The target was the ATP synthase epsilon chain from Planctomycetota: MVGLLRGKFQVVLLTPKAKLLEARVGSVVLPAHDGQMGILRNHCPTLAELGFGVMQVREIADRSDAFYIIEGGFVRISENHVTVLAYAVTTFEGKTAKEADLMVSHAQSVVAGQEYIRSQQESISRKKAEYIIQMAELAAVQSPEMTDQ

The starting antibody Fv had a heavy chain (HC) and a light chain (LC), each numbered sequentially: VH: EVQLVESGGGLVQPGGSLRLSCAASGFTFSDYDMNWVRQAPGKGLEWVGEIYRFLNKVTTHYAESVKGRFTISRDDSKNSLYLQMNSLKTEDTAVYYCARLYKIFSGFGLYPDEEAPWGQGTTVTVSS VL: DIVMTQTPLSLSVTPGQPASISCKSSQSLLLPGIGGFLNWVLQKPGQSPQRLIYEVSKRFSGVPDRFSGSGSGTDFTLKISRVEAEDVGVYYCMQYLGNSTFGQGTKLEIK

Co-folded model of the target and the binder:
């Protein structure tokens, strides 16, 4: 007997500057203003404000899971179509493995409060650094782009 | 005192193989990114490759001129860095240095490497 | 790979006079919120290379303060305010944002 099957739905992630994702996916987790919001196929119509946190996109056709740091915005859900409008997004996509490792290593320094890093150019916030580390941990389970070819 | 000492250089024919070693002392070897750099006679410095551990992965990167022919490995229990060189060509003739160039992939985040030691070098000659 | 271009390739300087070496990268060596990924290395005659400057402008321990580094993005400069006899050798810039690469080297000689 085949159990319940979870269908896919369309997700689009936009910033003022670019479309970062457009795909059919199995699930999305978003940082809503009051907690995490999980989205599956046939989610009720919704308009919600987003906070600061990690967007998780799983079961994407023909690719690995995707992770994005969302810095505010809103989400609209209607008719199995999820549109995320983010004010700013941080991602490892488009980075080499070494560049991603450098971003994570810098984030670790910020969290540790290291003095010599603080004397450089404008640093990222401690909170954003914590999310960068979290994003790297999630991605390390799923993606080989943390390893050079 | 911090030291890096290379060994294993010698004369080898084109198409041959050679394995270089680098013995490290005076620091916690496992905490550092390690590099091989070479210098052909009368030429400048050329980076060969690096090895580091980050987020429970061992990562290597290679210069295009050696990718697929050279392999970098390390044994942290023996404080040793290795360079396996296969399919050697005459243009691989050089002094090979092991070096600690920077410290950016430790479990402690970014640090400046205030010592950044280089070894004395070991000579590899590839000729018929 | 990121190409590093040094000028001049050779420099002959009267003792006590300043020297200046330029290094240009084919792409920016800056990640936002992090400093520049550029070091300077000196190889004295008959010796292995040795450290000089890290993160564009910071001197390694034991490096005299007559050495200074500056620059941003793609353009970097090493200056020696008063050249001494012990400063002879070949100076290399090196980037480590990508797969590390060196400039061609600048040979400094005393007139």
């Amino acid at each position: 007997m085949v159990g319940l099957l979870r269908g896919k739905f369309q997700v689009v992630l936009l910033t003022p500057k670019a479309k970062l994702l457009e795909a059919r996916v199995g699930s999305v987790v978003l940082p809503a203003h009051d907690g995490q919001m999980g989205i599956l196929r046939n989610h009720c119509p919704t308009l919600a404000e987003l906070g600061f946190g990690v967007m998780q996109v799983r079961e994407i056709a023909d690719r690995s899971d995707a992770f994005y740091i969302i810095e505010g915005g809103f989400v609209r859900i209607s008719e199995n179509h999820v549109t995320v409008l983010a004010y700013a997004v941080t991602t490892f996509e488009g980075k080499t493995a070494k560049e991603a490792d450098l971003m994570v290593s810098h984030a670790q320094s910020v969290v540790a409060g290291q003095e010599y890093i603080r004397s450089q150019q404008e640093s990222i916030s401690r909170k954003k650094a914590e999310y960068i580390i979290q994003m790297a941990e999630l991605a390390a389970v799923q993606s080989p782009e943390m390893t050079d070819q | 005192e911090v030291q890096l000492v290379e060994s294993g250089g010698g004369l080898v024919q084109p198409g041959g193989s050679l394995r270089l070693s680098c013995a490290a002392s005076g620091f916690t070897f496992s905490d550092y990114d390690m590099n091989w750099v070479r210098q052909a006679p009368g030429k400048g410095l050329e980076w060969v490759g690096e090895i580091y551990r980050f987020l429970n992965k061992v990562t290597t990167h290679y210069a295009e001129s050696v990718k697929g022919r050279f392999t970098i490995s390390r044994d942290d229990s023996k404080n040793s860095l290795y360079l396996q060189m296969n399919s050697l060509k005459t243009e691989d003739t050089a002094v090979y240095y092991c070096a600690r160039l920077y410290k950016i992939f430790s479990g402690f985040g970014l640090y400046p490497d205030e010592e950044a030691p280089w070894g004395q070098g070991t000579t590899v000659t590839v000729s018929s | 790979d990121i190409v590093m271009t040094q000028t001049p390739l050779s420099l002959s300087v009267t003792p006590g006079q300043p020297a200046s070496i330029s290094c240009k990268s084919s792409q920016s060596l800056l990640l936002p919120g992090i400093g520049g990924f550029l070091n300077w290395v000196l190889q004295k005659p008959g010796q292995s290379p040795q450290r000089l400057i890290y993160e564009v402008s910071k001197r390694f321990s034991g490096v005299p303060d007559r050495f200074s580094g500056s620059g941003s993005g793609t353009d970097f400069t090493l200056k020696i305010s008063r050249v001494e006899a012990e400063d002879v050798g070949v100076y290399y810039c090196m980037q480590y944002l990508g797969n590390s690469t060196f400039g061609q080297g600048t040979k400094l000689e005393i007139k």

All structures and effects on binding were computed, and none was tested by experiment.

## HC Ile104 to Trp, LC Lys58 to Met

HC Ile104 lay against target Leu102 and hydrogen-bonded through its backbone to target Ser105, while LC Lys58 grazed target Tyr116 and Gln120. Carrying Trp and Met at these positions, the binder was predicted to attach less firmly than the reference, meaning the best design so far, here the starting Fv. The mutant could not be placed reliably. Trp may have been too bulky beside target Leu102, but neither mutation was tried alone.

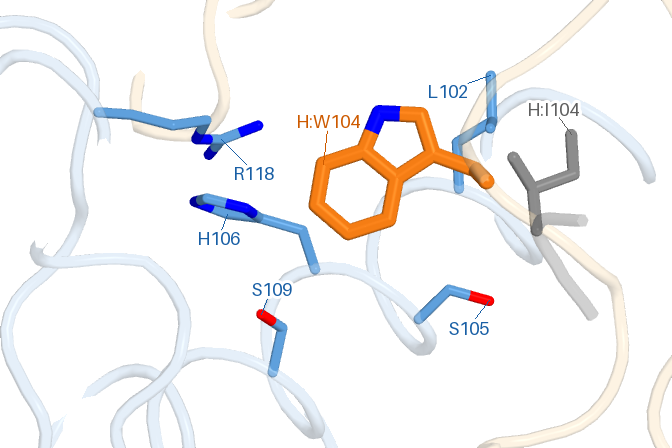
HC Ile104 (gray) to Trp (orange), with target residues including Leu102 and Ser105 in blue. Dashes in these pictures mark polar contacts in a single prediction; the text counts only contacts that most of the models share.

## HC Glu50 to Arg

HC Glu50 rested against target Lys98 and formed a salt bridge with it. By the model's reckoning, the Arg mutant was a far weaker binder than the reference. Its position on the target was uncertain, but reversing the charge probably turned attraction to the lysine into repulsion.

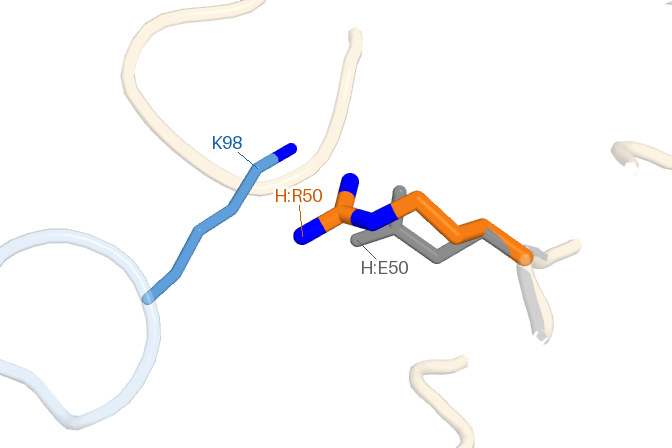
HC Glu50 to Arg, overlaid on the earlier pose, with target Lys98.

## HC Phe105 to Tyr, HC Leu110 to Ser

HC Phe105 touched target Asp101 and Leu102. HC Leu110 touched target Ser105 and His106, and its backbone hydrogen-bonded to target Ser105 and Ser109. With Tyr and Ser in their places, predicted binding worsened sharply. No dependable complex emerged. Burying a new hydroxyl or losing leucine's nonpolar surface could each have been costly, and this pair could not separate the possibilities.

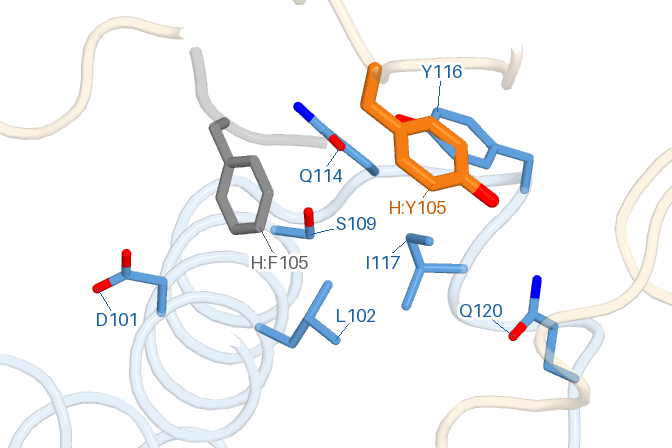
HC Phe105 to Tyr, with target residues including Asp101 and Leu102.

## HC Asp33 to Trp, LC Gly36 to Thr

Neither HC Asp33 in CDR-H1 nor LC Gly36 in CDR-L1 made lasting contact with the target. Per the model, binding after the changes to Trp and Thr moved upward, and this mutant became the reference.

HC Trp33 settled against target Lys98, Asp101 and Leu102, whereas LC Thr36 still had no consistent partner. LC Leu31 gained contact with target Lys95, LC Ile34 reached target Met103, and LC Gly33 formed a backbone hydrogen bond with target Ile124. HC Phe105 lost its hold on target Asp101 and Leu102. The broad indole ring plausibly helped by covering the leucine and the lysine's hydrocarbon stem, though its contribution was not isolated from that of Thr.

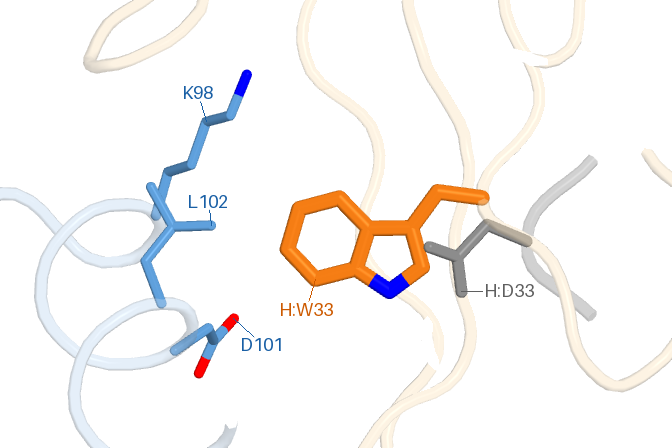
HC Asp33 to Trp, with target Lys98, Asp101 and Leu102.

## HC Phe54 to Tyr

HC Phe54 lay along the target helix, across Asp101, Val104, Ser105 and Gln108. Carrying Tyr there, the binder was expected to attach about as firmly as the reference, which was kept. The pose shifted, and the ring retained only target Val104. Hydrogen bonds also disappeared between LC Gly33 and target Ile124, and between LC Glu55 and target Tyr116 and Gln120. These losses did not explain the level result.

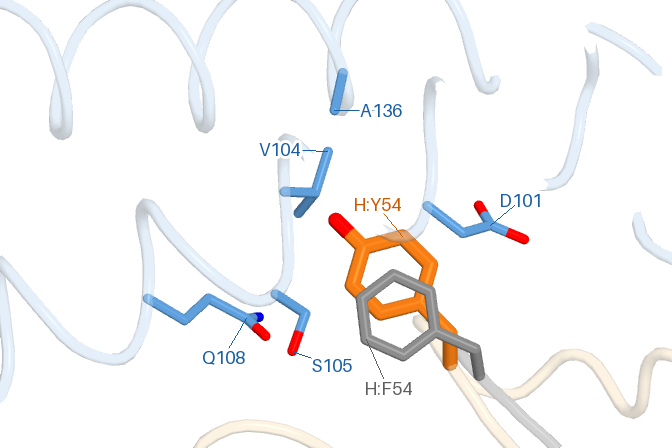
HC Phe54 to Tyr, with target residues including Val104, Ser105 and Gln108.

## HC Phe54 to Tyr, LC Gly98 to Leu

The same change to the ring on the helix was paired with Leu at LC Gly98, whose backbone hydrogen-bonded to target Lys98. The model rated this mutant a far weaker binder than the reference and gave it no trustworthy placement. Since Tyr alone had been tolerated, suspicion fell on Leu, by itself or in combination. Glycine permits tight turns, and a branched side chain may have distorted CDR-L3 or crowded the lysine.

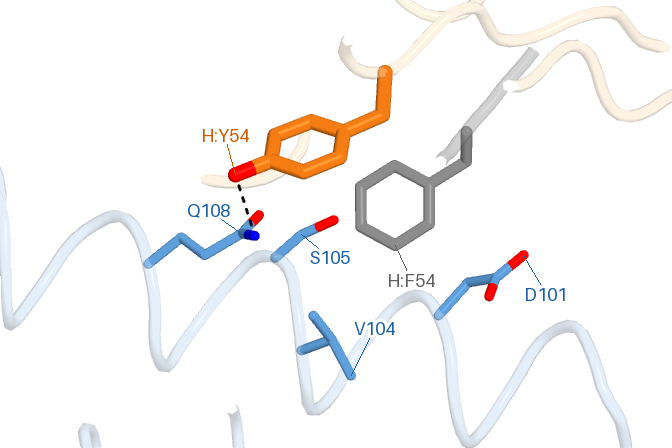
HC Phe54 to Tyr, with target Asp101, Val104, Ser105 and Gln108.

## LC Ile34 to Val

LC Ile34 sat against target Met103 and His106. When it was shortened to Val, computed binding improved, and the mutation joined the reference. Val kept the same partners, and LC Leu31 now reached target Met103 too, although the hydrogen bonds from LC Gly33 to target Ile124 and from LC Glu55 to target Gln120 were lost. A side chain one carbon smaller, still branched and nonpolar, perhaps let CDR-L1 fit the helix more closely.

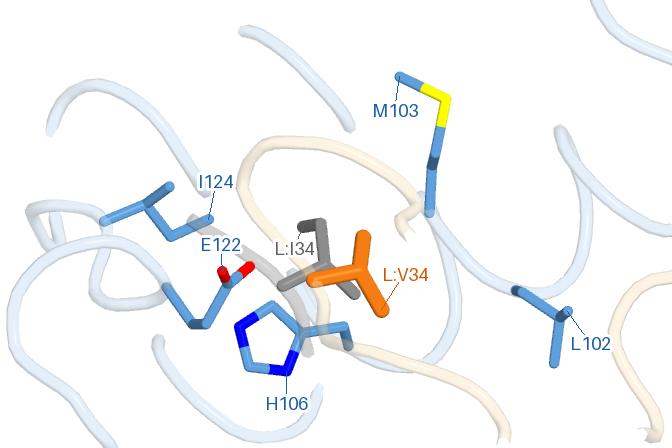
LC Ile34 to Val, with target residues including Met103 and His106.

## HC Gly109 to Tyr

HC Gly109 in CDR-H3 only brushed target Ser105 and Ser109. With Tyr there, modeled binding moved neither clearly up nor down, and the reference stood. The ring skimmed target Ala112 and Gln114, while HC Leu110 lost its hydrogen bond to target Ser109 and HC Pro112 left target Tyr116. The added bulk apparently found no pocket to fill.

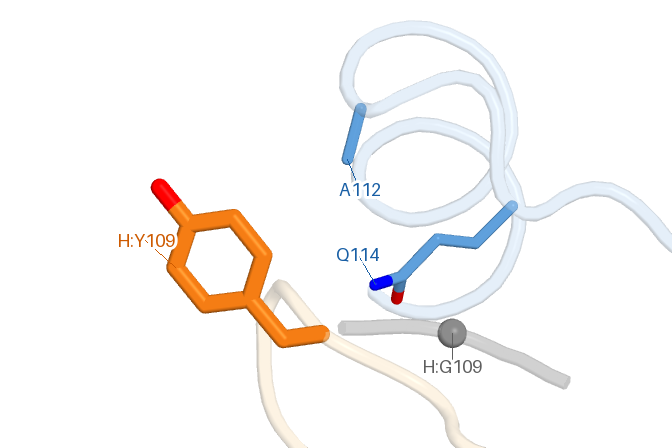
HC Gly109 to Tyr, with target Ala112 and Gln114 and the earlier binder overlaid on the new pose.

## HC Trp33 to Thr, LC Leu31 to Arg

HC Trp33 covered target Lys98 and Leu102, and LC Leu31 nestled among target Lys95, Glu99, Leu102 and Met103. Carrying Thr and Arg instead, the binder was predicted to attach far less firmly than the reference. It adopted a different pose, in which HC Thr33 had no stable partner. LC Arg31 formed a salt bridge with target Glu99 and a hydrogen bond to the backbone of target Gly94. These polar links seemingly could not replace the lost nonpolar packing.

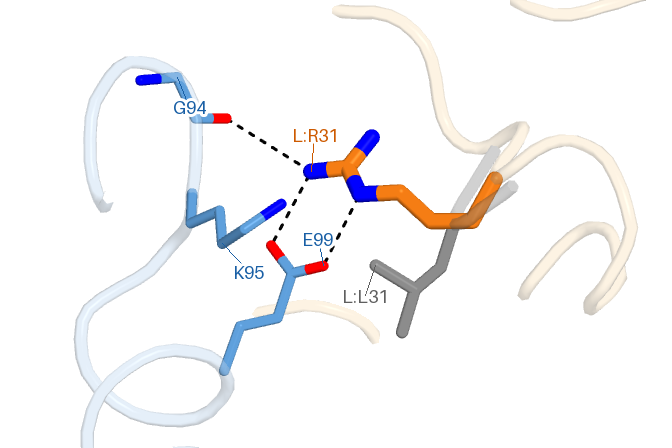
LC Leu31 to Arg, with target Gly94, Lys95 and Glu99 and the earlier binder overlaid on the new pose.

## LC Gly33 to Ala

The backbone of LC Gly33 hydrogen-bonded to target His106. By the model's estimate, the Ala mutant was a weaker binder than the reference. The bond survived, so the contacts offered no explanation. Possibly the loop needed a backbone shape that glycine adopts more easily.

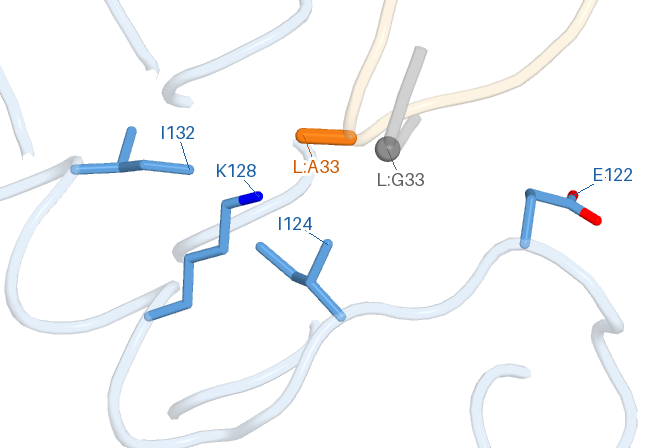
LC Gly33 to Ala, with target Glu122, Ile124, Lys128 and Ile132.

## HC Tyr111 to Leu

HC Tyr111 leaned on target Gln114 and hydrogen-bonded to it. On the change to Leu, predicted binding roughly held, and the reference was retained. Leu still touched the glutamine without the hydrogen bond, and HC Leu110 lost its bond to target Ser109. These bonds probably added little, as often happens where water can substitute.

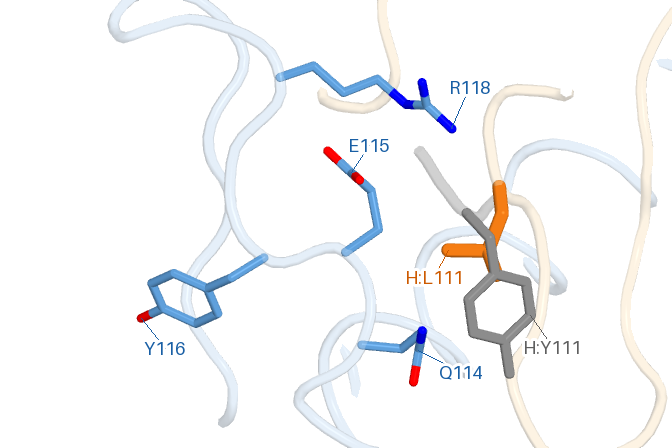
HC Tyr111 to Leu, with target residues including Gln114 and Tyr116.

## LC Leu31 to Arg

LC Leu31, in contact with target Lys95, Glu99, Leu102 and Met103, was changed to Arg with HC Trp33 left in place. Per the model, binding fell far below that of the reference, and no reliable arrangement was found. Arg alone thus sufficed for a large predicted loss, probably because a long, charged side chain suited the patch around target Leu102 and Met103 poorly. The separate effect of HC Trp33 to Thr remained unknown.

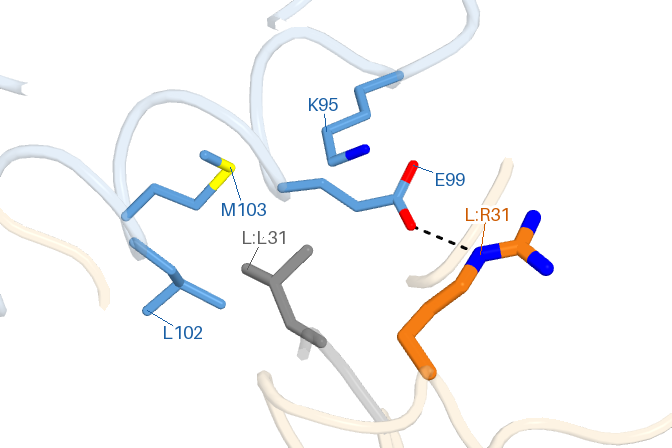
LC Leu31 to Arg, with target Lys95, Glu99, Leu102 and Met103.

## HC Tyr52 to Asn

HC Tyr52 pressed against target Asp101 and hydrogen-bonded to it. Carrying Asn, the binder was expected to attach less firmly than the reference. Asn scarcely reached the aspartate, and the pose shifted. HC Phe54 lost target Ser105 and Gln108, and HC Leu110 lost its bond to target Ser109, while HC Leu55 met target Ala136. Although Asn can donate hydrogen bonds, it was probably too short to do so here.

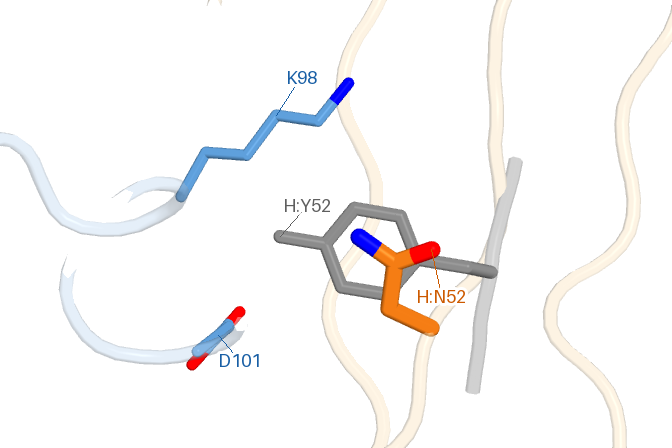
HC Tyr52 to Asn, with target Lys98 and Asp101.

## HC Leu110 to Ser

In the reference, HC Leu110 engaged target Ser109 through a backbone hydrogen bond. The model judged the Ser mutant about as good a binder, and it was not carried forward. Ser lightly touched target Gln114. New backbone hydrogen bonds, from HC Phe105 to target Ser105 and from HC Gly109 to target Gln114, may have offset the packing that HC Tyr111 and HC Pro112 lost. This pointed to HC Phe105 to Tyr as the likelier liability in the earlier pair, although the reference and the leucine's contacts had since changed.

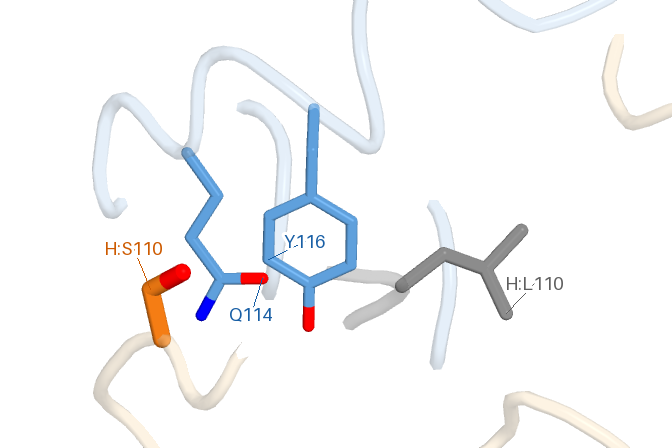
HC Leu110 to Ser, with target Gln114 and Tyr116 and the earlier binder overlaid on the new pose.

## The design and its target

The best design carried HC Asp33 to Trp, LC Gly36 to Thr and LC Ile34 to Val: VH: EVQLVESGGGLVQPGGSLRLSCAASGFTFSDYWMNWVRQAPGKGLEWVGEIYRFLNKVTTHYAESVKGRFTISRDDSKNSLYLQMNSLKTEDTAVYYCARLYKIFSGFGLYPDEEAPWGQGTTVTVSS VL: DIVMTQTPLSLSVTPGQPASISCKSSQSLLLPGVGTFLNWVLQKPGQSPQRLIYEVSKRFSGVPDRFSGSGSGTDFTLKISRVEAEDVGVYYCMQYLGNSTFGQGTKLEIK

It was predicted to bind far better than the starting Fv, with moderate confidence in the modeled interface.

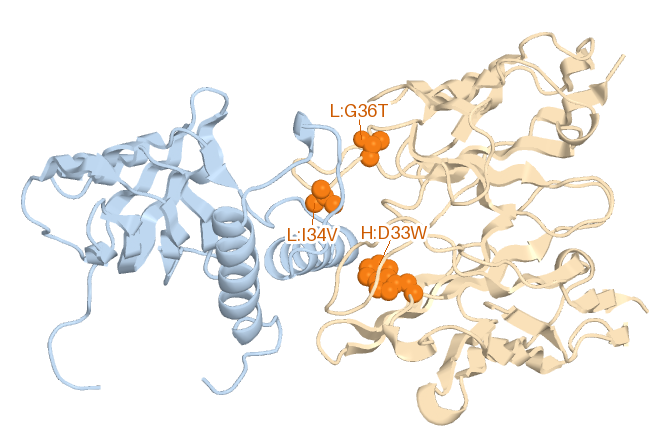
The whole final complex, with the target pale blue, the binder pale orange and the mutated side chains as orange spheres.

The predictions favored a binder that gripped the target helix from Lys98 to Ser109. Around target Lys98, that meant an acidic HC Glu50, a broad aromatic HC Trp33 (gained together with LC Thr36) and probably an unencumbered LC Gly98. Target Asp101 was better served by the long, hydrogen-bonding HC Tyr52 than by Asn, and either Phe or Tyr suited HC position 54. Target Leu102, Met103 and His106 favored compact, nonpolar LC Leu31 and LC Val34, with glycine kept at LC position 33.

HC positions 109 to 111 tolerated the single mutations tried, without predicted gain. The predictions argued against Arg at HC position 50 or LC position 31 and, more tentatively because the evidence came from paired mutations, against larger side chains at HC positions 104 and 105 or LC position 98.